The target was an ASCH domain-containing protein from Lachnospiraceae.

Target sequence: MDGLIVKKRWLNLILSGKKTIEIRGSNTKKIGQTIYLLESGTNLVKGTCIIDSTYPISCSDWSEEREKHCVDISYSELKKRYKRPHAWVLRNVKLTEEEWKYEHPKGAIIWVKDVMPAYELQTGYIDVILRNNM

Starting nanobody, numbered sequentially along its chain: QVQLQESGGGLVQAGGSLRLSCAASGSPVIGNSVTWYRQAPGKQREWVATMNYDGSLNYASSVEGRFTLSRDNAKNTVYLQMNSLKPEDTAVYYCNLKRKANSYWGQGTQVTVSS

A model of the two together, with the target as the first chain:
């Protein structure tokens, strides 16, 4: 199962249910499938969700959907960063019962393919990870 | 107001075929996202297939290769062609349209696959 890397601030808003639209610079083909939510910089799996649909977000969409995307910058500032910004609509957001460490591939910035538990210790650690991931 | 009407459900023998229709009014299907879900008695609602805003298609692994999405823009309708049906496909099938951040649901159509 693949995982999406999200900065802690935005991830907390997603996990609380307040942020239901994630803003990215491009589209994705990972629609309908369950994905992990990965905290940037900590190598923690904190939840799961589904990307339900995507659309290119316009200036009027930006203003209308402010409560859902939770991003405070102007659309003109957003367009300086992204040539064609996309809304990724999130559904079925679930917190993990316990956070767990995953193996972060070198250079991964947006996606981690086939998220695997970090292998560090003995059978007891592996048993906990398998129980929480199943 | 946006309204969705599913049709084409019914009883079919295993190995048979059905075509479900999702006719929309109050919003075009083109340029928006249309998804089929299904729910069997006593089970959670399950994602089946999505036609996204750009026309790209995604299928659940359980139906890939057997189910096909298509669209008729003149009739403002999305179709789900279901081939090689199995008893496990028995469910109420729901159409969902997403226009930007808004979501609209149909009432559902029953599909029953007998062994």
């Amino acid at each position: 199962m693949d995982g999406l890397i999200v900065k802690k601030r935005w991830l907390n808003l997603i996990l609380s249910g307040k942020k239901t639209i994630e803003i990215r610079g491009s589209n994705t083909k990972k629609i309908g499938q369950t994905i992990y939510l990965l905290e940037s910089g900590t190598n923690l799996v904190k939840g799961t969700c589904i990307i339900d649909s995507t659309y290119p977000i316009s200036c009027s969409d930006w203003s209308e959907e402010r409560e859902k995307h939770c991003v405070d910058i102007s659309y003109s500032e957003l367009k300086k960063r992204y040539k064609r910004p996309h809304a990724w609509v999130l559904r079925n957001v679930k917190l993990t019962e316990e956070e767990w460490k995953y193996e972060h591939p070198k250079g991964a910035i947006i996606w981690v393919k086939d998220v695997m538990p970090a292998y560090e210790l003995q059978t007891g650690y592996i048993d906990v990870i398998l129980r929480n991931n199943m | 107001q946006v309204q969705l009407q599913e049709s084409g459900g019914g009883l079919v023998q295993a190995g048979g075929s059905l075509r479900l229709s999702c006719a929309a009014s109050g919003s075009p299907v083109i340029g928006n996202s249309v998804t089929w879900y299904r729910q069997a008695p006593g089970k959670q609602r399950e994602w089946v297939a999505t036609m996204n805003y750009d026309g790209s298609l995604n299928y659940a692994s359980s139906v890939e290769g057997r189910f096909t999405l298509s669209r008729d823009n003149a009739k403002n309708t999305v179709y789900l062609q279901m081939n090689s049906l199995k008893p496990e496909d028995t469910a109420v099938y729901y159409c969902n349209l997403k226009r930007k951040a808004n979501s609209y649901w149909g009432q559902g159509t029953q599909v029953t696959v007998s062994s």

All structures and outcomes here were computed from predicted models of the interface, not measured.

The first candidate changed the binder's Asn58 to Leu. This CDR2 asparagine had hydrogen-bonded to the backbone of target Lys29. Predicted affinity was essentially unaltered, and the starting design remained the running best. Leucine lay against target Lys29 and Ile31. Elsewhere, binder Lys98 reached target Ser53, while binder Asn52 lost its bond to the backbone of target Thr54. The gains and losses may have roughly cancelled.

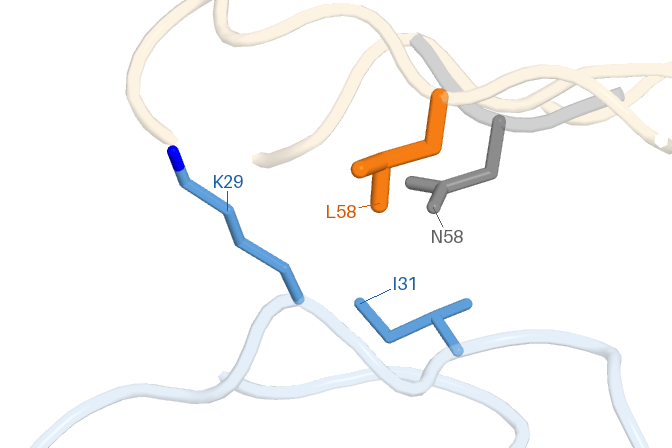
Asn58 to Leu beside target Lys29 and Ile31, with the old side chain gray, the new one orange and target residues blue. Only one of the repeated predictions is pictured each time, with dashes for its possible hydrogen bonds; the text goes by what most predictions agree on, which may be fewer bonds.

In CDR3, binder Lys100 rested against target Tyr55 and formed a salt bridge with Asp61. Against the running best, Lys100 to Phe was predicted to bind far more weakly. The complex could not be modelled with confidence. Phenylalanine cannot pair with a carboxylate, so losing the positive charge was a likely cause, perhaps compounded by the rigid ring.

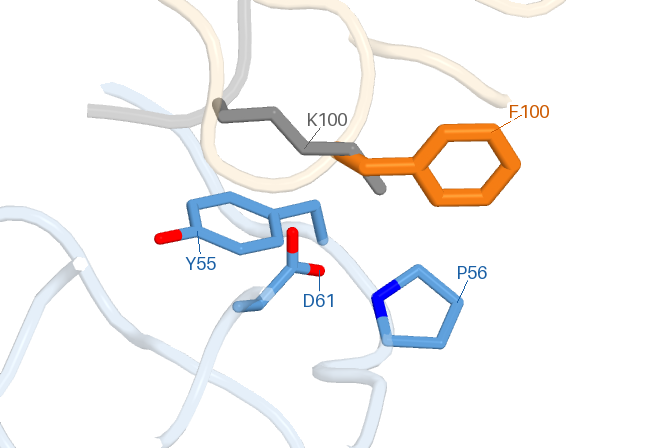
Lys100 to Phe, with target Tyr55, Pro56 and Asp61.

Binder Asn52, in CDR2, touched target Ile31 and hydrogen-bonded to both the backbone and side chain of Thr54. Asn52 to Ser left the binder neither more nor less potent in the prediction, and was not kept. Serine only grazed Ile31 and made neither bond, suggesting that these bonds added little net benefit.

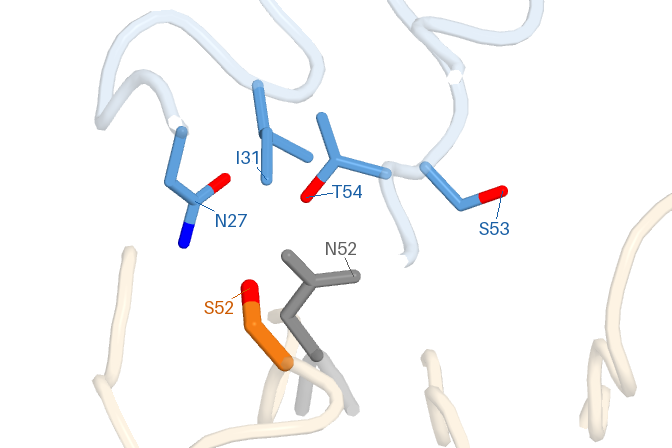
Asn52 to Ser, with target Asn27, Ile31, Ser53 and Thr54.

Nearby, binder Asp54 hydrogen-bonded to target Asn27. With Asp54 to Asn, predicted binding held, and the running best stayed as it was. The similarly shaped amide made only faint contact with Asn27, so neither the charge nor that bond appeared essential.

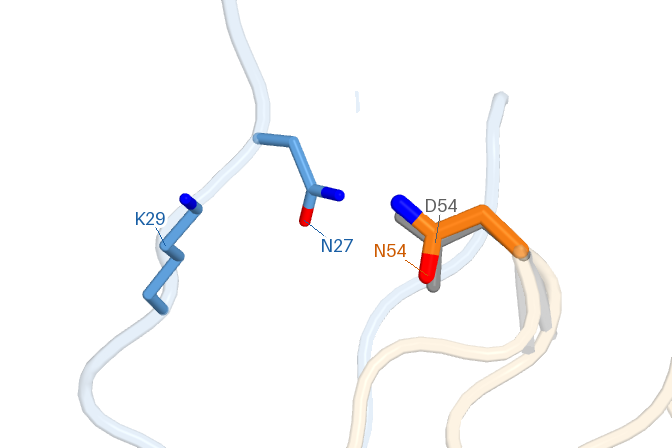
Asp54 to Asn, with target Asn27 and Lys29.

The next candidate took binder Tyr53 to Ala. This CDR2 tyrosine sat among target Asn27, Thr54, Tyr55, Pro56 and His86, and hydrogen-bonded to the histidine. Predicted affinity was severely compromised. No reliable binding arrangement emerged, probably because a methyl group could not cover the surface occupied by the ring.

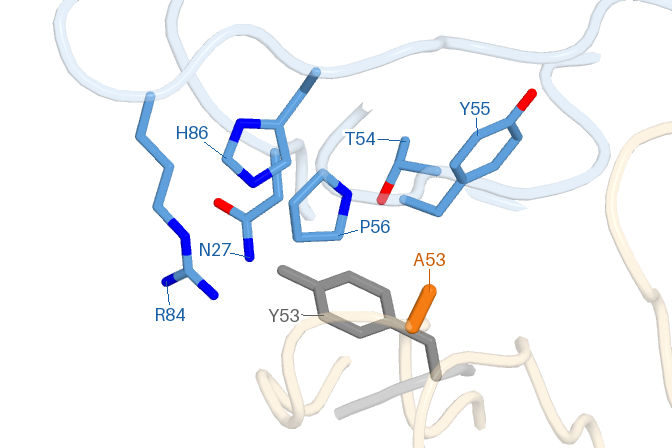
Tyr53 to Ala, with target Asn27, Thr54, Tyr55, Pro56 and His86.

Binder Lys100 to Asn revisited the lysine that met target Tyr55 and Asp61. It came out weaker than the running best in the prediction. Asparagine still touched Tyr55, but offered Asp61 a neutral hydrogen bond in place of the salt bridge. A polar group seemed to preserve the pose without fully substituting for the charge.

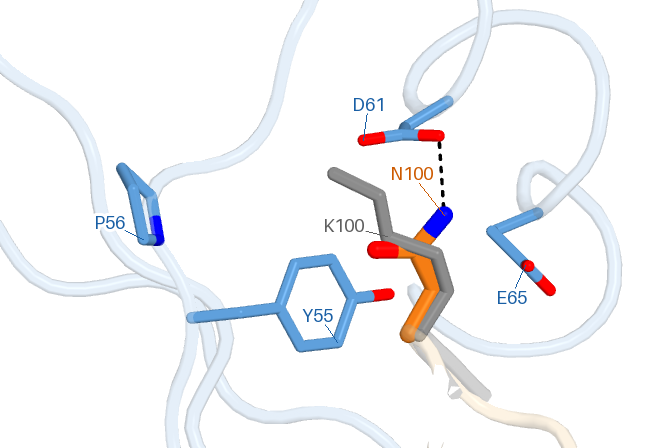
Lys100 to Asn, with target Tyr55, Pro56, Asp61 and Glu65.

Another CDR3 lysine, binder Lys98, lay against target Asp52 and formed a salt bridge with it. Lys98 to Arg rendered the binder more potent in the prediction, and this candidate became the running best. Arginine kept the salt bridge and also reached target Val89. Its longer side chain and flat guanidinium group probably covered more surface while supplying the same charge.

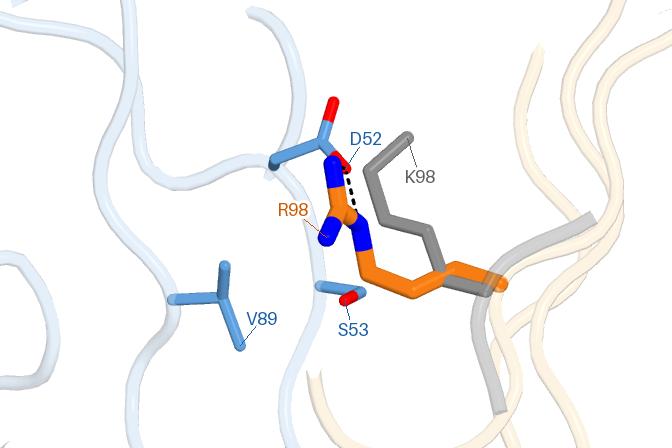
Lys98 to Arg, with target Asp52, Ser53 and Val89.

On that background came binder Tyr53 to Leu, replacing the ring that contacted target Thr54, Tyr55, Pro56 and His86. Predicted binding worsened sharply. The model found no convincing placement for the binder. Hydrophobicity alone was apparently insufficient, since branched leucine offers neither a flat face nor a hydroxyl for His86.

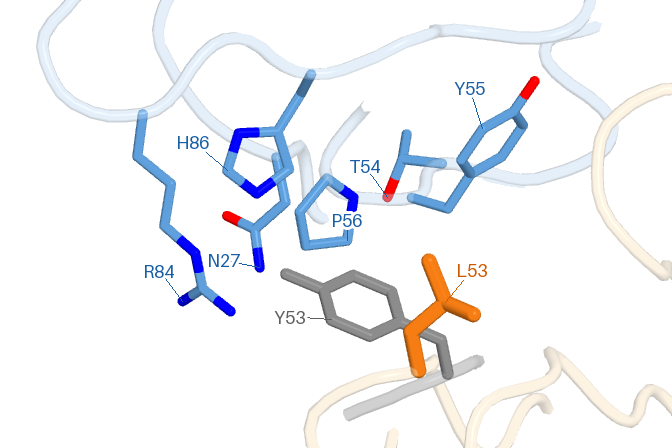
Tyr53 to Leu, with target Thr54, Tyr55, Pro56 and His86.

Binder Asp54 to Ser again altered the hydrogen-bond partner of target Asn27. Computed affinity was heavily compromised. Serine scarcely reached Asn27, although binder Arg98 gained a hydrogen bond to target Ser53. The contacts did not explain the drop, because asparagine had lost the same bond harmlessly. Side-chain size or shape may have mattered to the loop.

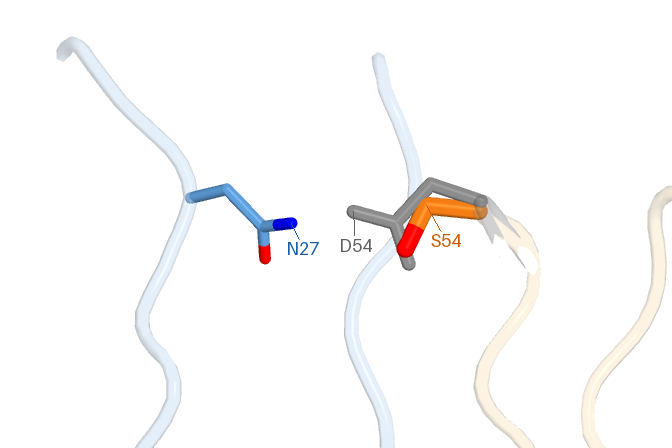
Asp54 to Ser, with target Asn27.

In CDR1, binder Ser33 only brushed target Asp52 and Ser53. Ser33 to Ala was predicted to bind more strongly than the running best, and was carried forward with Arg98. Alanine had just a marginal contact with target Ser53, while binder Asn58 exchanged its backbone bond to target Lys29 for contact with Ile31. These changes offered no clear explanation, though removing a hydroxyl with no partner on the target may have helped.

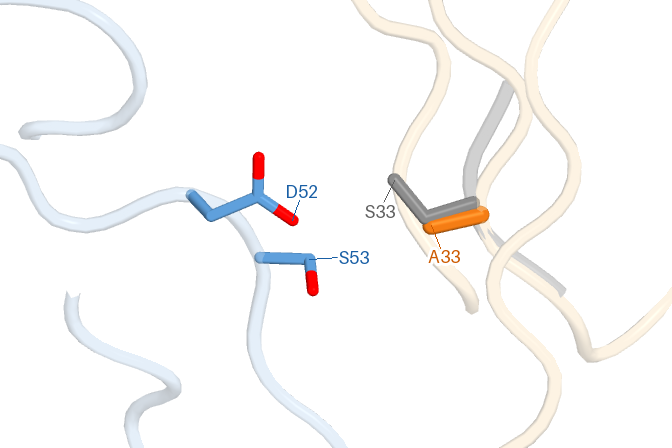
Ser33 to Ala, with target Asp52 and Ser53.

Binder Tyr53 to Phe removed only the hydroxyl from the ring that lay among target Asn27, Thr54, Tyr55, Pro56 and His86 and bonded to the last of these. The replacement left the binder less potent in the prediction. Phenylalanine retained all those neighbours but lost the hydrogen bond, good evidence that the link to His86 contributed in its own right.

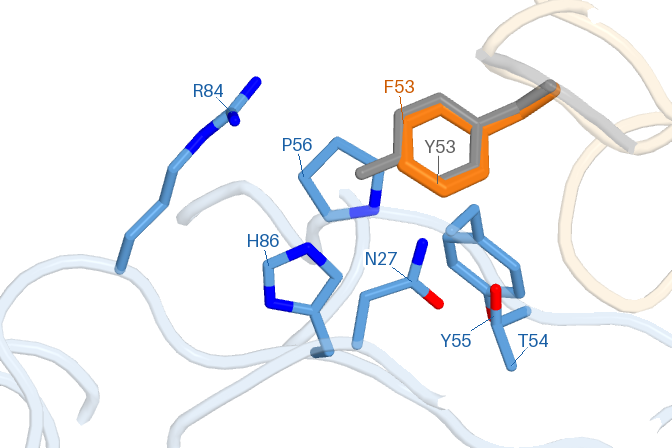
Tyr53 to Phe, with target Asn27, Thr54, Tyr55, Pro56 and His86.

Next came binder Lys100 to Arg, at the contact with target Tyr55 and Asp61. Modelled binding held steady, and lysine was retained. Arginine reproduced both the packing and the salt bridge. Either long, positive side chain seemed to serve here, and unlike at position 98, arginine found no additional partner.

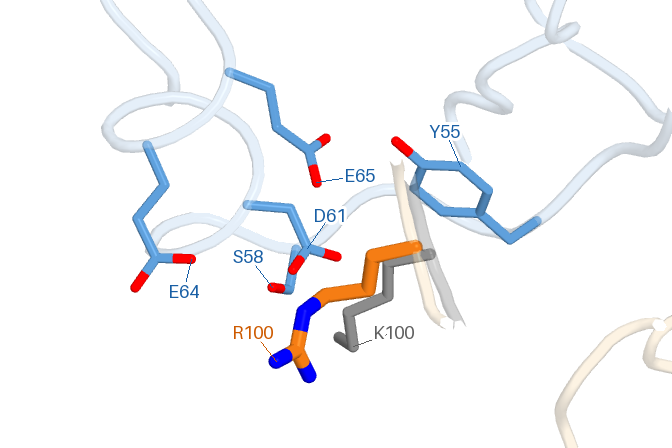
Lys100 to Arg, with target Tyr55, Asp61, Glu64 and Glu65.

Binder Asn58, now resting against target Ile31, was then changed to Glu. Predicted affinity was badly compromised. The resulting pose was too uncertain to interpret. Plausibly, a carboxylate was costly to bury beside the nonpolar Ile31, even with target Lys29 nearby.

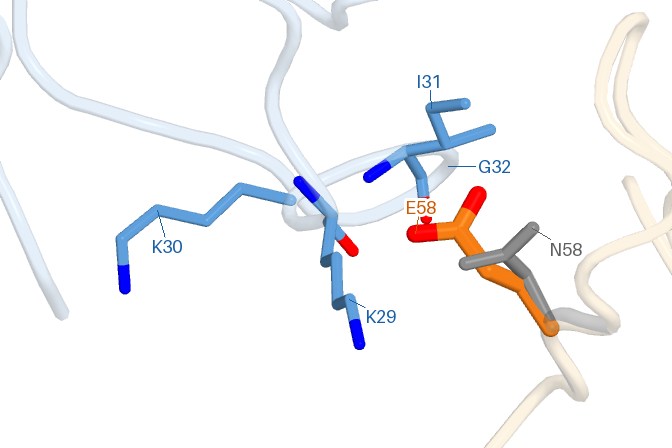
Asn58 to Glu, laid onto the earlier design's pose, with target Lys29, Lys30, Ile31 and Gly32.

Binder Arg98 to Ser shortened the residue that paired with target Asp52 and touched Val89. It was computed to bind more weakly than the running best. Serine only skimmed target Asp52, Ser53 and Arg91, and the interface shifted. Binder Gln44, Thr50 and Ala101 gained hydrogen bonds to target Lys94, Asp52 and Tyr55, respectively. Binder Tyr53 lost its packing with target Asn27 and His86, and binder Asp54 its bond to Asn27. The long, positive side chain had probably helped hold the whole binder in position.

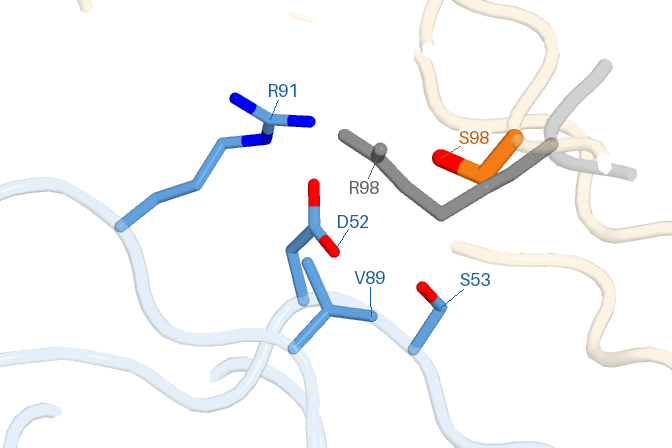
Arg98 to Ser, with target Asp52, Ser53, Val89 and Arg91.

Binder Asn58 to Phe returned to the residue beside target Ile31. It made the binder more potent in the prediction, and joined Ala33 and Arg98 in the running best. The ring lay against target Lys29 and Ile31, while binder Tyr53 lost touch with target Asn27. Leucine had reached the same pair without benefit, albeit on the starting design, so the broader aromatic face may have better covered the isoleucine and the hydrocarbon stretch of the lysine.

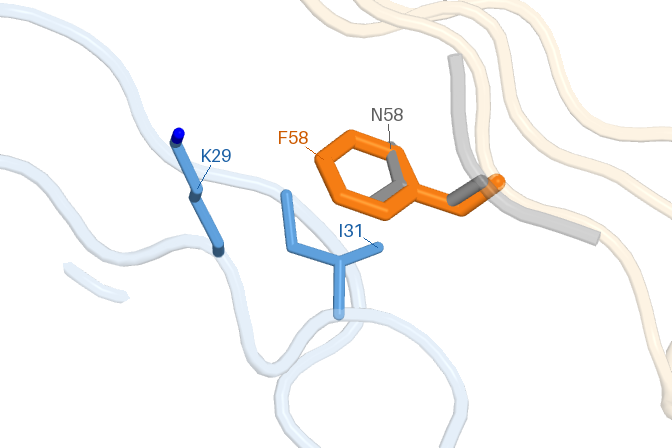
Asn58 to Phe, with target Lys29 and Ile31.

Binder Tyr53 to Asp put a short acid in place of the ring contacting target Thr54, Tyr55, Pro56 and His86. Predicted binding worsened greatly. Aspartate touched only Tyr55. It probably left much of the site empty while bringing a charge to a surface better suited to a ring.

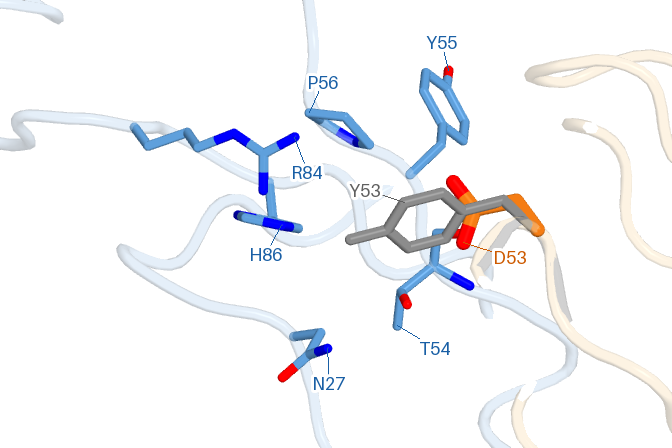
Tyr53 to Asp, with target Thr54, Tyr55, Pro56 and His86.

Binder Tyr53 to Thr tested a small, neutral side chain against those same target residues. Predicted affinity was compromised. Threonine hydrogen-bonded to the backbone of target Thr54 but lost the ring's packing and the His86 bond, and binder Ala101 slipped away from target Glu65. The new bond may explain why the penalty was milder than with alanine, leucine or aspartate.

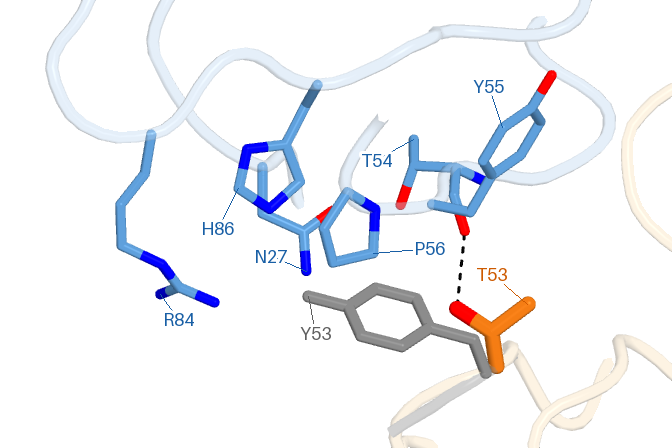
Tyr53 to Thr, with target Thr54, Tyr55, Pro56 and His86.

The overall best design carried Ser33 to Ala, Asn58 to Phe and Lys98 to Arg. It was predicted to bind far better than the starting nanobody, with a confidently modelled interface.

Final sequence: QVQLQESGGGLVQAGGSLRLSCAASGSPVIGNAVTWYRQAPGKQREWVATMNYDGSLFYASSVEGRFTLSRDNAKNTVYLQMNSLKPEDTAVYYCNLRRKANSYWGQGTQVTVSS

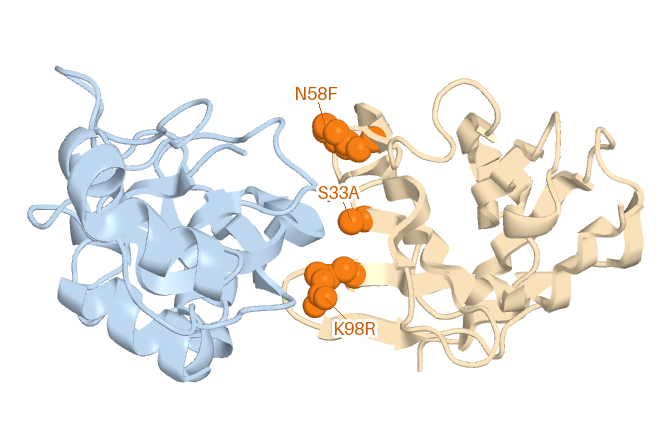
The whole final complex, with the target pale blue, the binder pale orange and the side chains that differ from the start as orange spheres.

Taken together, the predictions favored tyrosine at binder position 53, with its ring against target Thr54, Tyr55 and Pro56 and its hydroxyl bonded to His86. Every replacement tried there did worse. They also favored two long, positive side chains in CDR3: arginine at 98, pairing with target Asp52 and reaching Val89, and lysine or arginine at 100, pairing with target Asp61 beside Tyr55. At binder position 58 they preferred an aromatic ring over target Lys29 and Ile31, and at 33 alanine over serine. Binder position 52 accepted asparagine or serine, and 54 aspartate or asparagine.

Other contacts in the final model went untested: binder Tyr37 with target Asp52 and Arg91, Trp47 with target Gly32, Thr50 with target Ile31, Ala101 with target Glu65 and Lys68, and Asn102 with target Lys68. The changes to avoid, according to the predictions, were giving up Tyr53, removing the positive charge at 98 or 100, placing glutamate at 58, and shortening binder Asp54 to serine.